Mutating a minibinder against rubrerythrin

Rubrerythrin is a bacterial non-heme iron protein. The site considered here is a helical surface where hydrophobic side chains lie among acidic residues and lysines, and the binder is an 82-residue helical miniprotein.

Target sequence: MNNLSKAIKTAIKLEEDGMDFYQKASEKTSHPFGKKMFLSFAEDEKRHLTILKEILSDLKFSDFDRFFEEKKPREKIKTIFGEVKSEIKERIAANSDELEALKIGMDMESKSVEFYQGAVEKTQDSHQKAFFNRLIDEEKEHYELLQNTRSYLKDSGEWFLWEEKALLDGG

Starting binder sequence: MSEEERRIRRTHRELERLLERYRRELERIAEEGEGAEERAERVYAEYVARRFAIGVDNDVRDDEAIDFWFRLFREYEAFLAR

Computed backbone of the complex, before any changes:
């Protein structure tokens, strides 16, 4: 019980750190899609933060599903790509700040996943396990999107219509 | 000076000391030669974890603390470029 409250407080700080990082990453990104992708991730971290703060106040996990969005991060990214696609008529060179932000985001997501996996292992409560696993799933999806984007940009050097590429690569 | 301002300044000093230690470790590795890239990667990963812990423990997320992530990665990239 004391350990659970400490874990939730730690999770709040992790999500706050991630939210602020993704906001900063968006400011360093010139490509419209990349900027909106980082902002979407910041929004996801903010939603996680809200959920965690509610749980901390009451330490109840029995009704957490109502706090998770219907759409997965990948689906939201596809929507964002569709919104900006018509505005982008030519390739835009990726800059070093953007590639750095993608890698750092991957590192932060990996650490967050490790933390939440540890929380799952330390609890016997099935509702708590389910909650932390939902967070793990979303953070892993952030990691995969960052990884695919970074891998593509490192290979091509340019932002372009990666929706087609992500579909071909199984994304 | 407010308690929050003291916490922020303390955190910034802690981050600068962390960066100094990190740079020294990378310099030692550069002098060793073979296997240096693998060791540097492990050091980078260790210092990512240390920065992560500072953010949790101190609850400071101002521009300098967030920019520190980029400083860690840039030093590692500079090492690889040698």
């Amino acid at each position: 019980m004391n350990n659970l409250s400490k874990a939730i407080k730690t999770a709040i700080k992790l999500e706050e750190d991630g939210m602020d990082f993704y906001q900063k990453a968006s400011e360093k990104t010139s490509h419209p899609f990349g900027k909106k992708m980082f902002l979407s991730f910041a929004e996801d971290e903010k939603r996680h933060l809200t959920i965690l703060k509610e749980i901390l106040s009451d330490l109840k996990f029995s009704d957490f599903d109502r706090f998770f969005e219907e759409k997965k991060p990948r689906e939201k990214i596809k929507t964002i790509f569709g919104e900006v696609k018509s505005e982008i008529k030519e390739r835009i060179a990726a800059n070093s700040d953007e590639l750095e932000a993608l890698k750092i985001g991957m590192d932060m997501e990996s650490k967050s996943v490790e933390f939440y996996q540890g929380a799952v292992e330390k609890t016997q409560d099935s509702h708590q396990k389910a909650f932390f696993n939902r967070l793990i799933d979303e953070e892993k999806e952030h990691y995969e999107l960052l990884q695919n984007t970074r891998s593509y940009l490192k290979d091509s050097g340019e932002w372009f219509l990666w929706e087609e590429k992500a579909l071909l690569d199984g994304g | 000076m407010s308690e929050e301002e003291r916490r922020i300044r303390r955190t910034h000093r802690e981050l600068e000391r962390l960066l100094e230690r990190y740079r020294r470790e990378l310099e030692r590795i550069a002098e060793e030669g073979e296997g240096a890239e693998e060791r540097a990667e492990r050091v980078y990963a260790e210092y990512v974890a240390r920065r992560f812990a500072i953010g949790v423990d101190n609850d400071v997320r101002d521009d300098e603390a967030i920019d520190f992530w980029f400083r860690l990665f840039r030093e590692y990239e500079a090492f690889l470029a040698r």

All structures and binding effects below are computed, and however reasonable they look, none has been measured. Each round mutates the parent, meaning the best binder so far, and is compared with it.

1. R51G lowers computed binding. Arg51, in the binder's second helix, forms a salt bridge with target Asp17, and with glycine there the binder has no reliable placement. Glycine removes the charge and also tends to destabilize helices, so either effect could contribute.

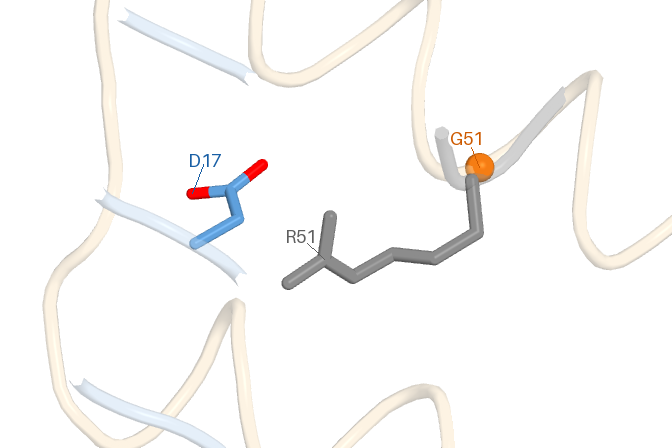
R51G near target Asp17, with the old side chain in gray, the new one in orange and the target in blue. These views use one predicted model apiece and draw its polar contacts as dashes; the text goes by what most predictions agree on, which may be fewer bonds.

2. With Y22F and N58E, computed binding goes up. Position 22, in the first helix, has no steady target contact either way, while loop position 58 goes from none to grazing target Lys13. Binder Val60 gains a backbone hydrogen bond to that lysine, and binder Ile66 packs against target Asp17. Binder Asp59 leaves target Lys13 and the like-charged Glu16, and binder Arg61 loses its bridge to Glu16. A resettled loop may explain the gain, though neither mutation is tested alone. Both carry forward.

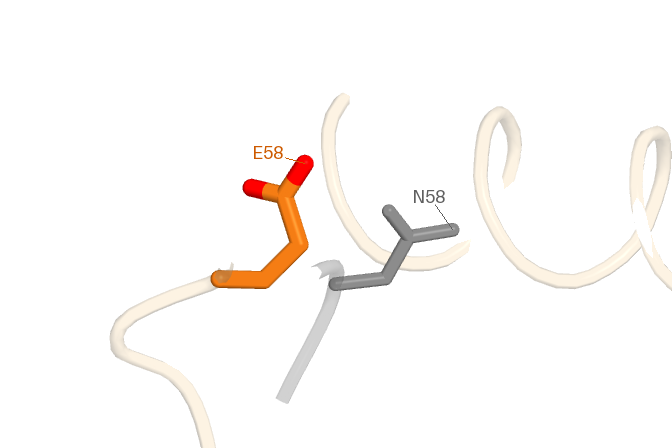
N58E, with no target residue close enough to draw.

3. E27R and F73S send computed binding sharply down. Binder Glu27 has no steady target contact, but Phe73, in the third helix, lies against target Glu100, Lys103 and Ile104. The variant's pose is uncertain. Losing the ring's nonpolar cover is the likelier cause, although the charge reversal may contribute.

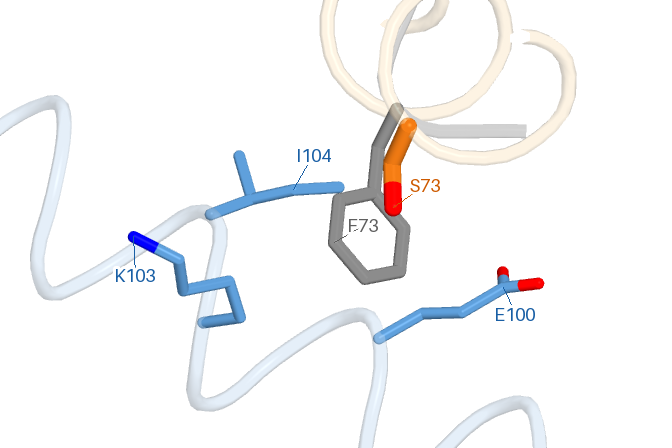
F73S overlaid on the parent's pose, with target Glu100, Lys103 and Ile104.

4. F70M alone brings a large drop in computed binding. Phe70, in the third helix, rests against target Phe21, Lys24, Lys28 and Ile104. Methionine is also hydrophobic, yet yields no dependable pose, suggesting that this spot needs a broad, rigid ring.

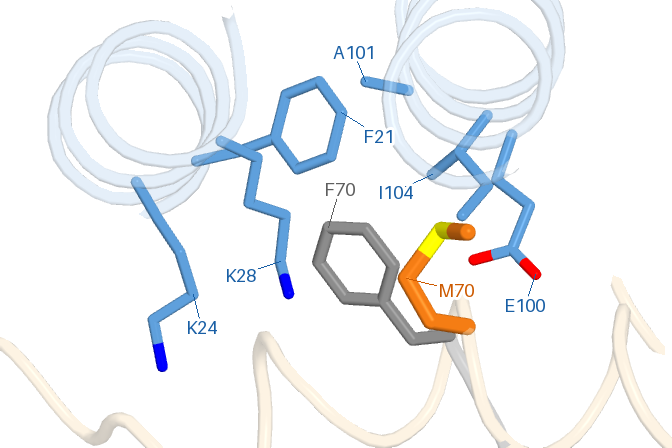
F70M overlaid on the parent's pose, with target Phe21, Lys24, Lys28 and Ile104 among the neighbors.

5. Computed binding falls steeply with F52S and W69H. In the binder's second helix, Phe52 covers target Leu14, Lys111 and Ser112; in the third, Trp69 covers target Ile104 and Met108. Both replacements are smaller and more polar, and the binder cannot be placed reliably. Lost hydrophobic burial at either position could be responsible.

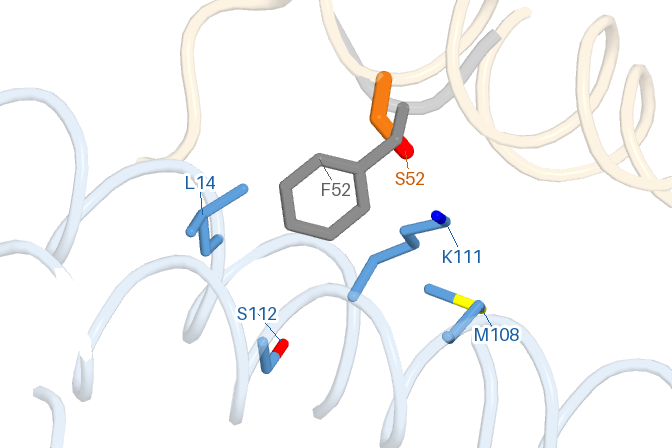
F52S overlaid on the parent's pose, with target Leu14, Met108, Lys111 and Ser112.

6. E58Q and F70L take computed binding far down. Binder Glu58 only brushes target Lys13, whereas Phe70 sits in the patch around target Phe21 and Ile104. No clear pose emerges. The result fits the need for a ring inferred in round 4, though the loop's lost charge may also matter.

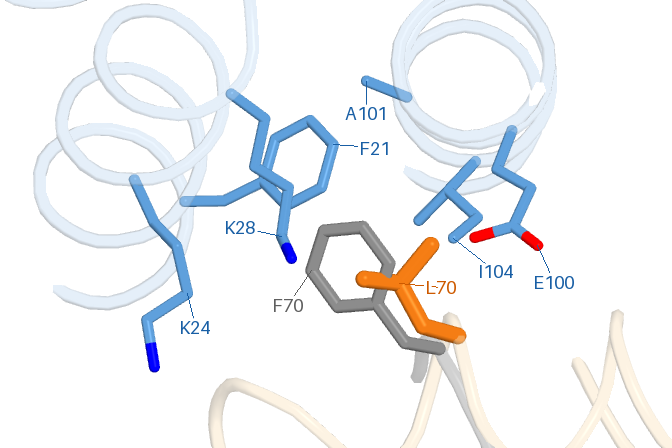
F70L overlaid on the parent's pose, with target Phe21, Lys24, Lys28 and Ile104 among the neighbors.

7. Under V48R and I66L, computed binding goes down. Val48, in the second helix, touches target Asp107 and Lys111, and Ile66, in the third, touches target Asp17, Asp20, Phe21 and Lys24. The variant's placement is unresolved. Arginine may crowd or repel Lys111, or leucine's different branching may fit less well.

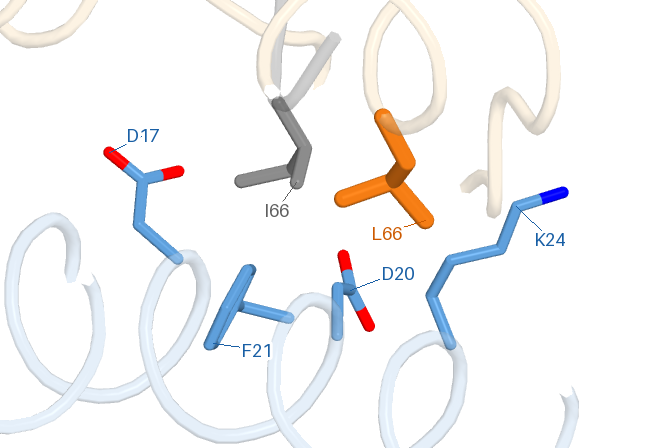
I66L with target Asp17, Asp20, Phe21 and Lys24.

8. E34R raises computed binding. This binder loop position has no steady target contact before or after. Elsewhere, binder Val56 gains packing against target Leu14, and binder Asp57 a hydrogen bond to target Thr10. The contacts do not show how the charge reversal brings this about. Arg34 joins the parent.

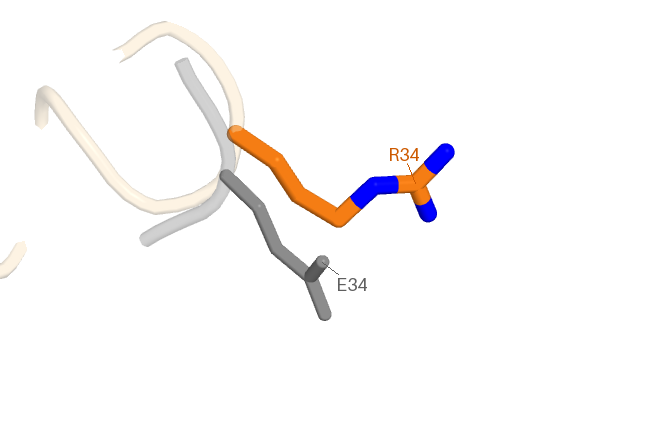
E34R, with no target residue near enough to show.

9. After I66Y, computed binding is far lower. Binder Ile66 touches target Asp17, Phe21 and Lys24; tyrosine keeps the last two but reaches Ala25 and Lys28, and the pose shifts. Binder Arg51 and Phe52 gain contact with target Asp17, and binder Tyr44 packs against target Asp107. Meanwhile binder Val48, Phe52 and Val56 lose target Asp107, Ser112 and Leu14, respectively. The ring seems too bulky for the original fit.

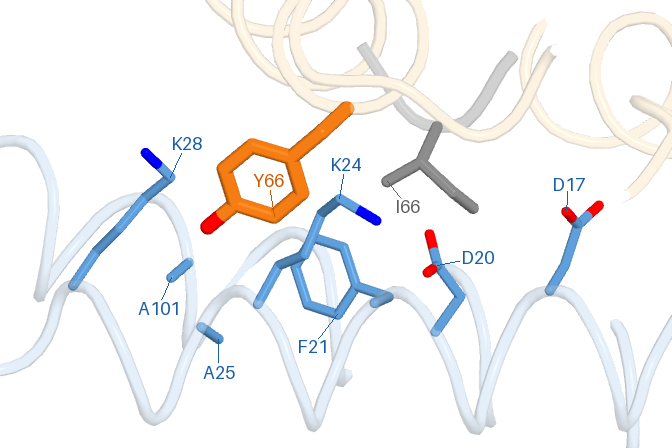
I66Y with nearby target residues, including Phe21, Lys24, Ala25 and Lys28.

10. A49Y cuts computed binding heavily. Ala49, in the second helix, just reaches target Lys111, and tyrosine leaves the complex without a trustworthy pose. A light contact need not mean spare room, and the ring may collide with the target or the binder's own helices.

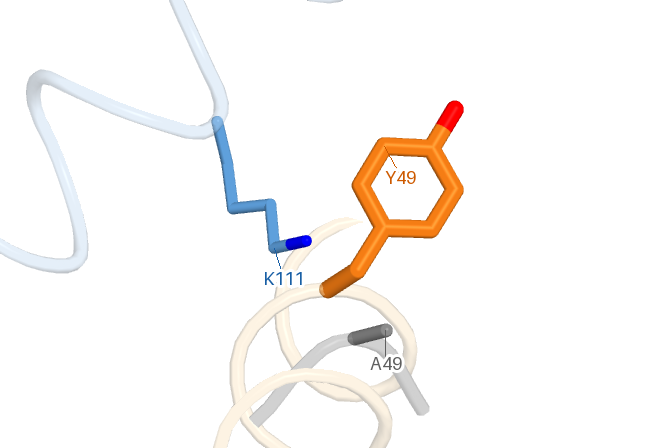
A49Y beside target Lys111.

11. Y44F and F52M produce a steep decline in computed binding. Tyr44, in the second helix, hydrogen-bonds to target Asp107, and binder Phe52 now contacts target Leu14, Lys111, Ser112 and Phe115. One mutation removes a hydroxyl and the other a ring, so either could account for the uncertain pose.

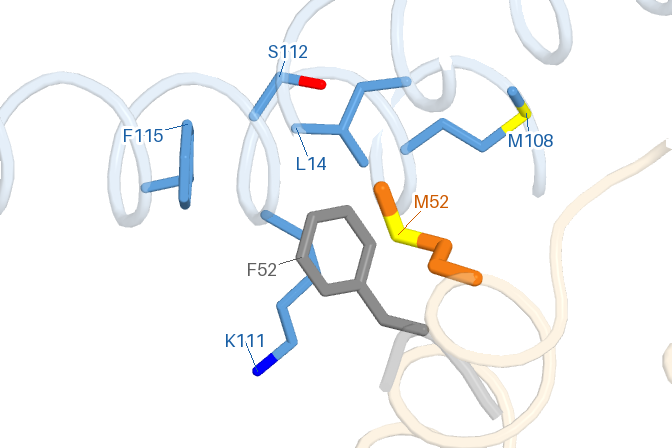
F52M with target Leu14, Met108, Lys111, Ser112 and Phe115.

12. Computed binding goes far down with Y44N and R61N. In the parent, Tyr44 bonds to target Asp107 and loop residue Arg61 pairs with target Asp20. The variant has no convincing placement. Asparagine is probably too short to replace either residue, and it lacks arginine's charge.

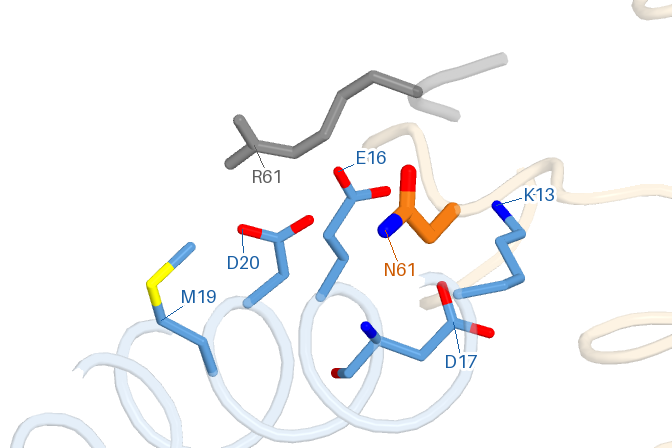
R61N overlaid on the parent's pose, with target Glu16, Asp17 and Asp20 among the neighbors.

13. V43L and R74K move computed binding up. Position 43, in the second helix, makes no steady target contact in either form. Arg74, in the third, pairs with target Glu100 but lies near the like-charged Lys28; lysine keeps Glu100, adds a bridge to target Asp97 and avoids Lys28. Binder Arg51, lately unpaired, regains target Asp17. Binder Val56 trades target Leu14 for Glu16 and Asp17, while binder Val48 and Asp57 lose target Asp107 and Thr10, respectively. Better charge placement is a plausible cause, but Leu43 may contribute. Both are kept.

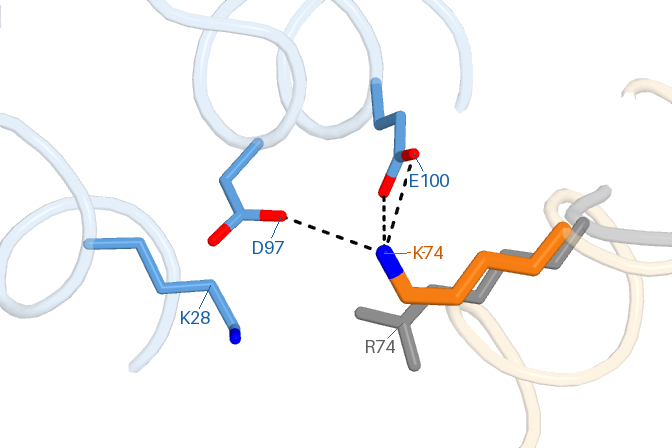
R74K with target Lys28, Asp97 and Glu100.

14. With R61E and D63H, computed binding drops sharply. Binder Arg61 now only skims target Asp20, while Asp63, in the third helix, bridges to target Lys24. The variant's pose is unclear. Glutamate would put negative charge by an acidic patch, and histidine would give up the salt bridge; either may be costly.

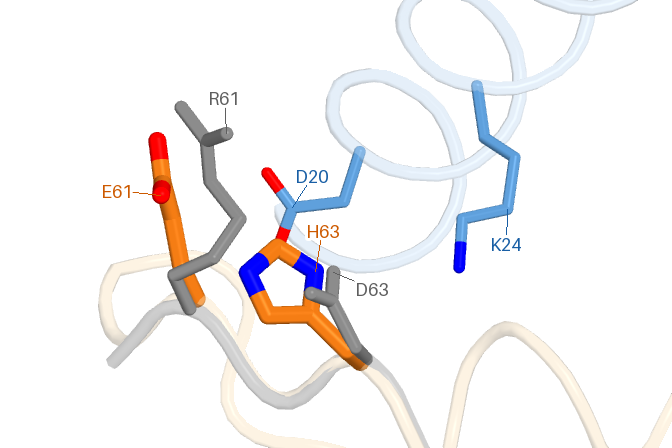
R61E and D63H overlaid on the parent's pose, with target Asp20 and Lys24.

15. R51E pushes computed binding far down. An acid replaces the binder arginine paired with target Asp17, and no reliable pose results. Together with round 1, this suggests that the positive charge matters and that reversing it adds repulsion.

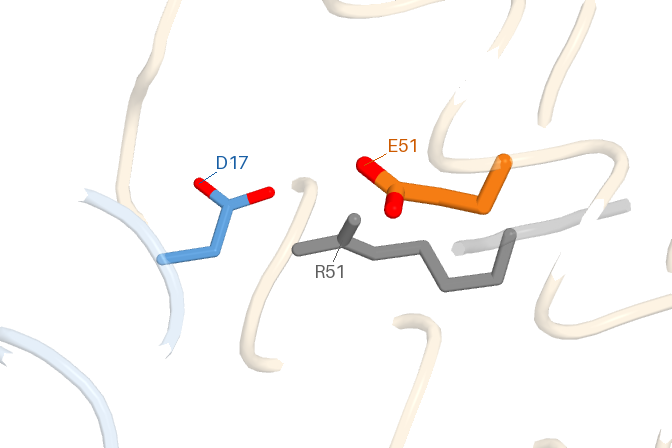
R51E near target Asp17.

16. For E58W and K74H, computed binding goes down by a wide margin. Binder Glu58 by now lies against target Ile12 and Lys53, whereas tryptophan merely grazes target Glu16. Binder Lys74 bridges target Asp97 and Glu100, but histidine manages only a hydrogen bond to Glu100. Binder Val56 also loses its contact with target Glu16. Both positions seem to give up useful interactions, in unknown proportion.

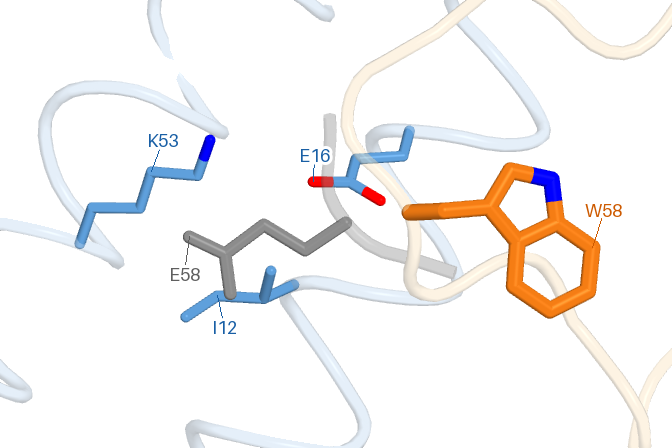
E58W with target Ile12, Glu16 and Lys53.

17. D67S and F73Y greatly reduce computed binding. Asp67, in the third helix, pairs with target Lys24, and binder Phe73 covers target Glu100, Lys103 and Ile104. The binder loses its well-defined placement. Serine cannot form the salt bridge, and tyrosine's hydroxyl may be hard to accommodate.

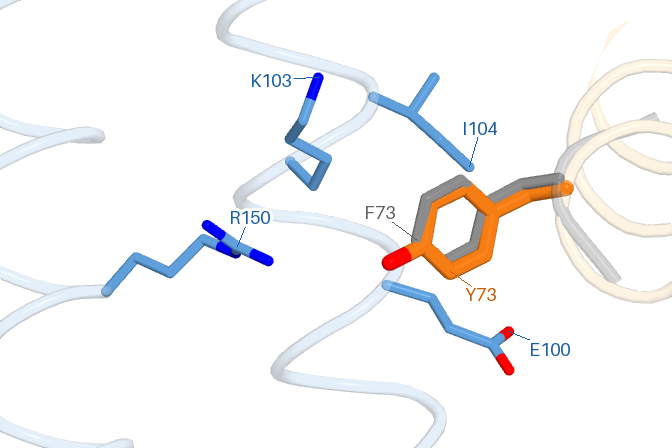
F73Y overlaid on the parent's pose, with target Glu100, Lys103, Ile104 and Arg150.

18. D67E and F70N leave computed binding much lower. Glutamate keeps the charge with which binder Asp67 engages target Lys24, but adds length. Asparagine puts a small polar group where binder Phe70 meets target Phe21, Lys24, Lys28, Ala101 and Ile104. The pose is again uncertain, and round 4 makes the lost ring the stronger suspect.

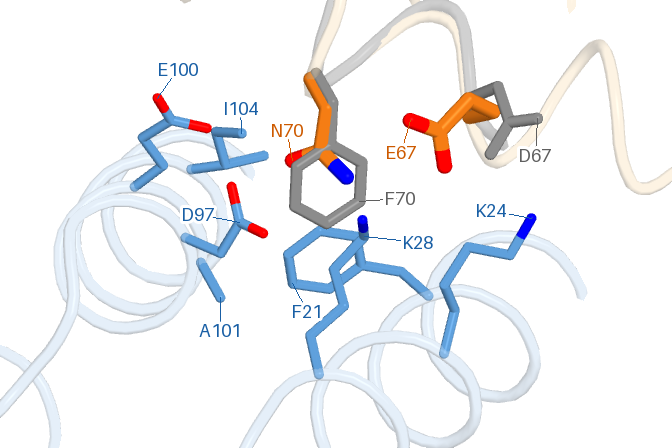
F70N and D67E overlaid on the parent's pose, with target Phe21, Lys24 and Ile104 among the neighbors.

The best design comes from round 13 and carries Y22F, E34R, V43L, N58E and R74K. Its computed binding is far above that of the starting binder, and its interface is predicted with confidence.

Final binder sequence: MSEEERRIRRTHRELERLLERFRRELERIAEEGRGAEERAERLYAEYVARRFAIGVDEDVRDDEAIDFWFRLFKEYEAFLAR

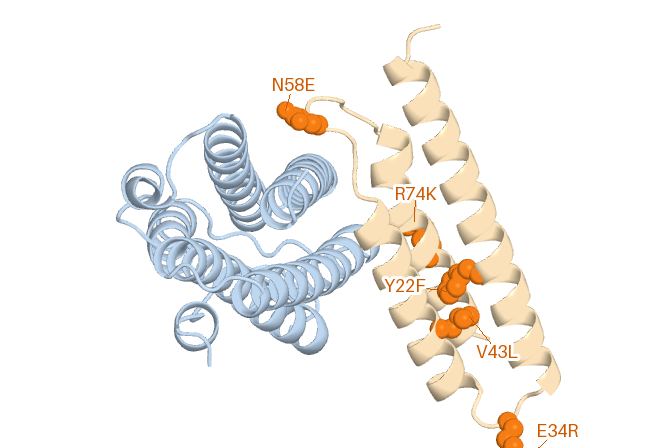
The final complex, with the target in pale blue, the binder in pale orange and the side chains that differ from the start as orange spheres.

For this target, the predictions favor aromatic cover of the nonpolar surface: binder Phe70 on target Phe21 and Ile104, Trp69 on target Ile104 and Met108, Phe73 on target Ile104 and Lys103, and Phe52 on target Leu14 and Lys111. The evidence is clearest for Phe70, since the others change only in paired mutations. Beside these rings, the predictions favor compact side chains at binder Ile66 and Ala49 and, less certainly, Val48.

Around this core, the favored binder matches the target's charges and polar groups. Its Arg51 meets target Asp17, its Lys74 meets target Asp97 and Glu100, its Asp63 and Asp67 meet target Lys24, and its Tyr44 hydrogen-bonds to target Asp107. Its loop residues Glu58 and Asp59 lie by target Lys53. The changes to avoid, on these predictions, are replacing the aromatic rings with smaller or more flexible groups, putting tyrosine at binder position 49 or 66, and facing the target's Asp17 with another acid.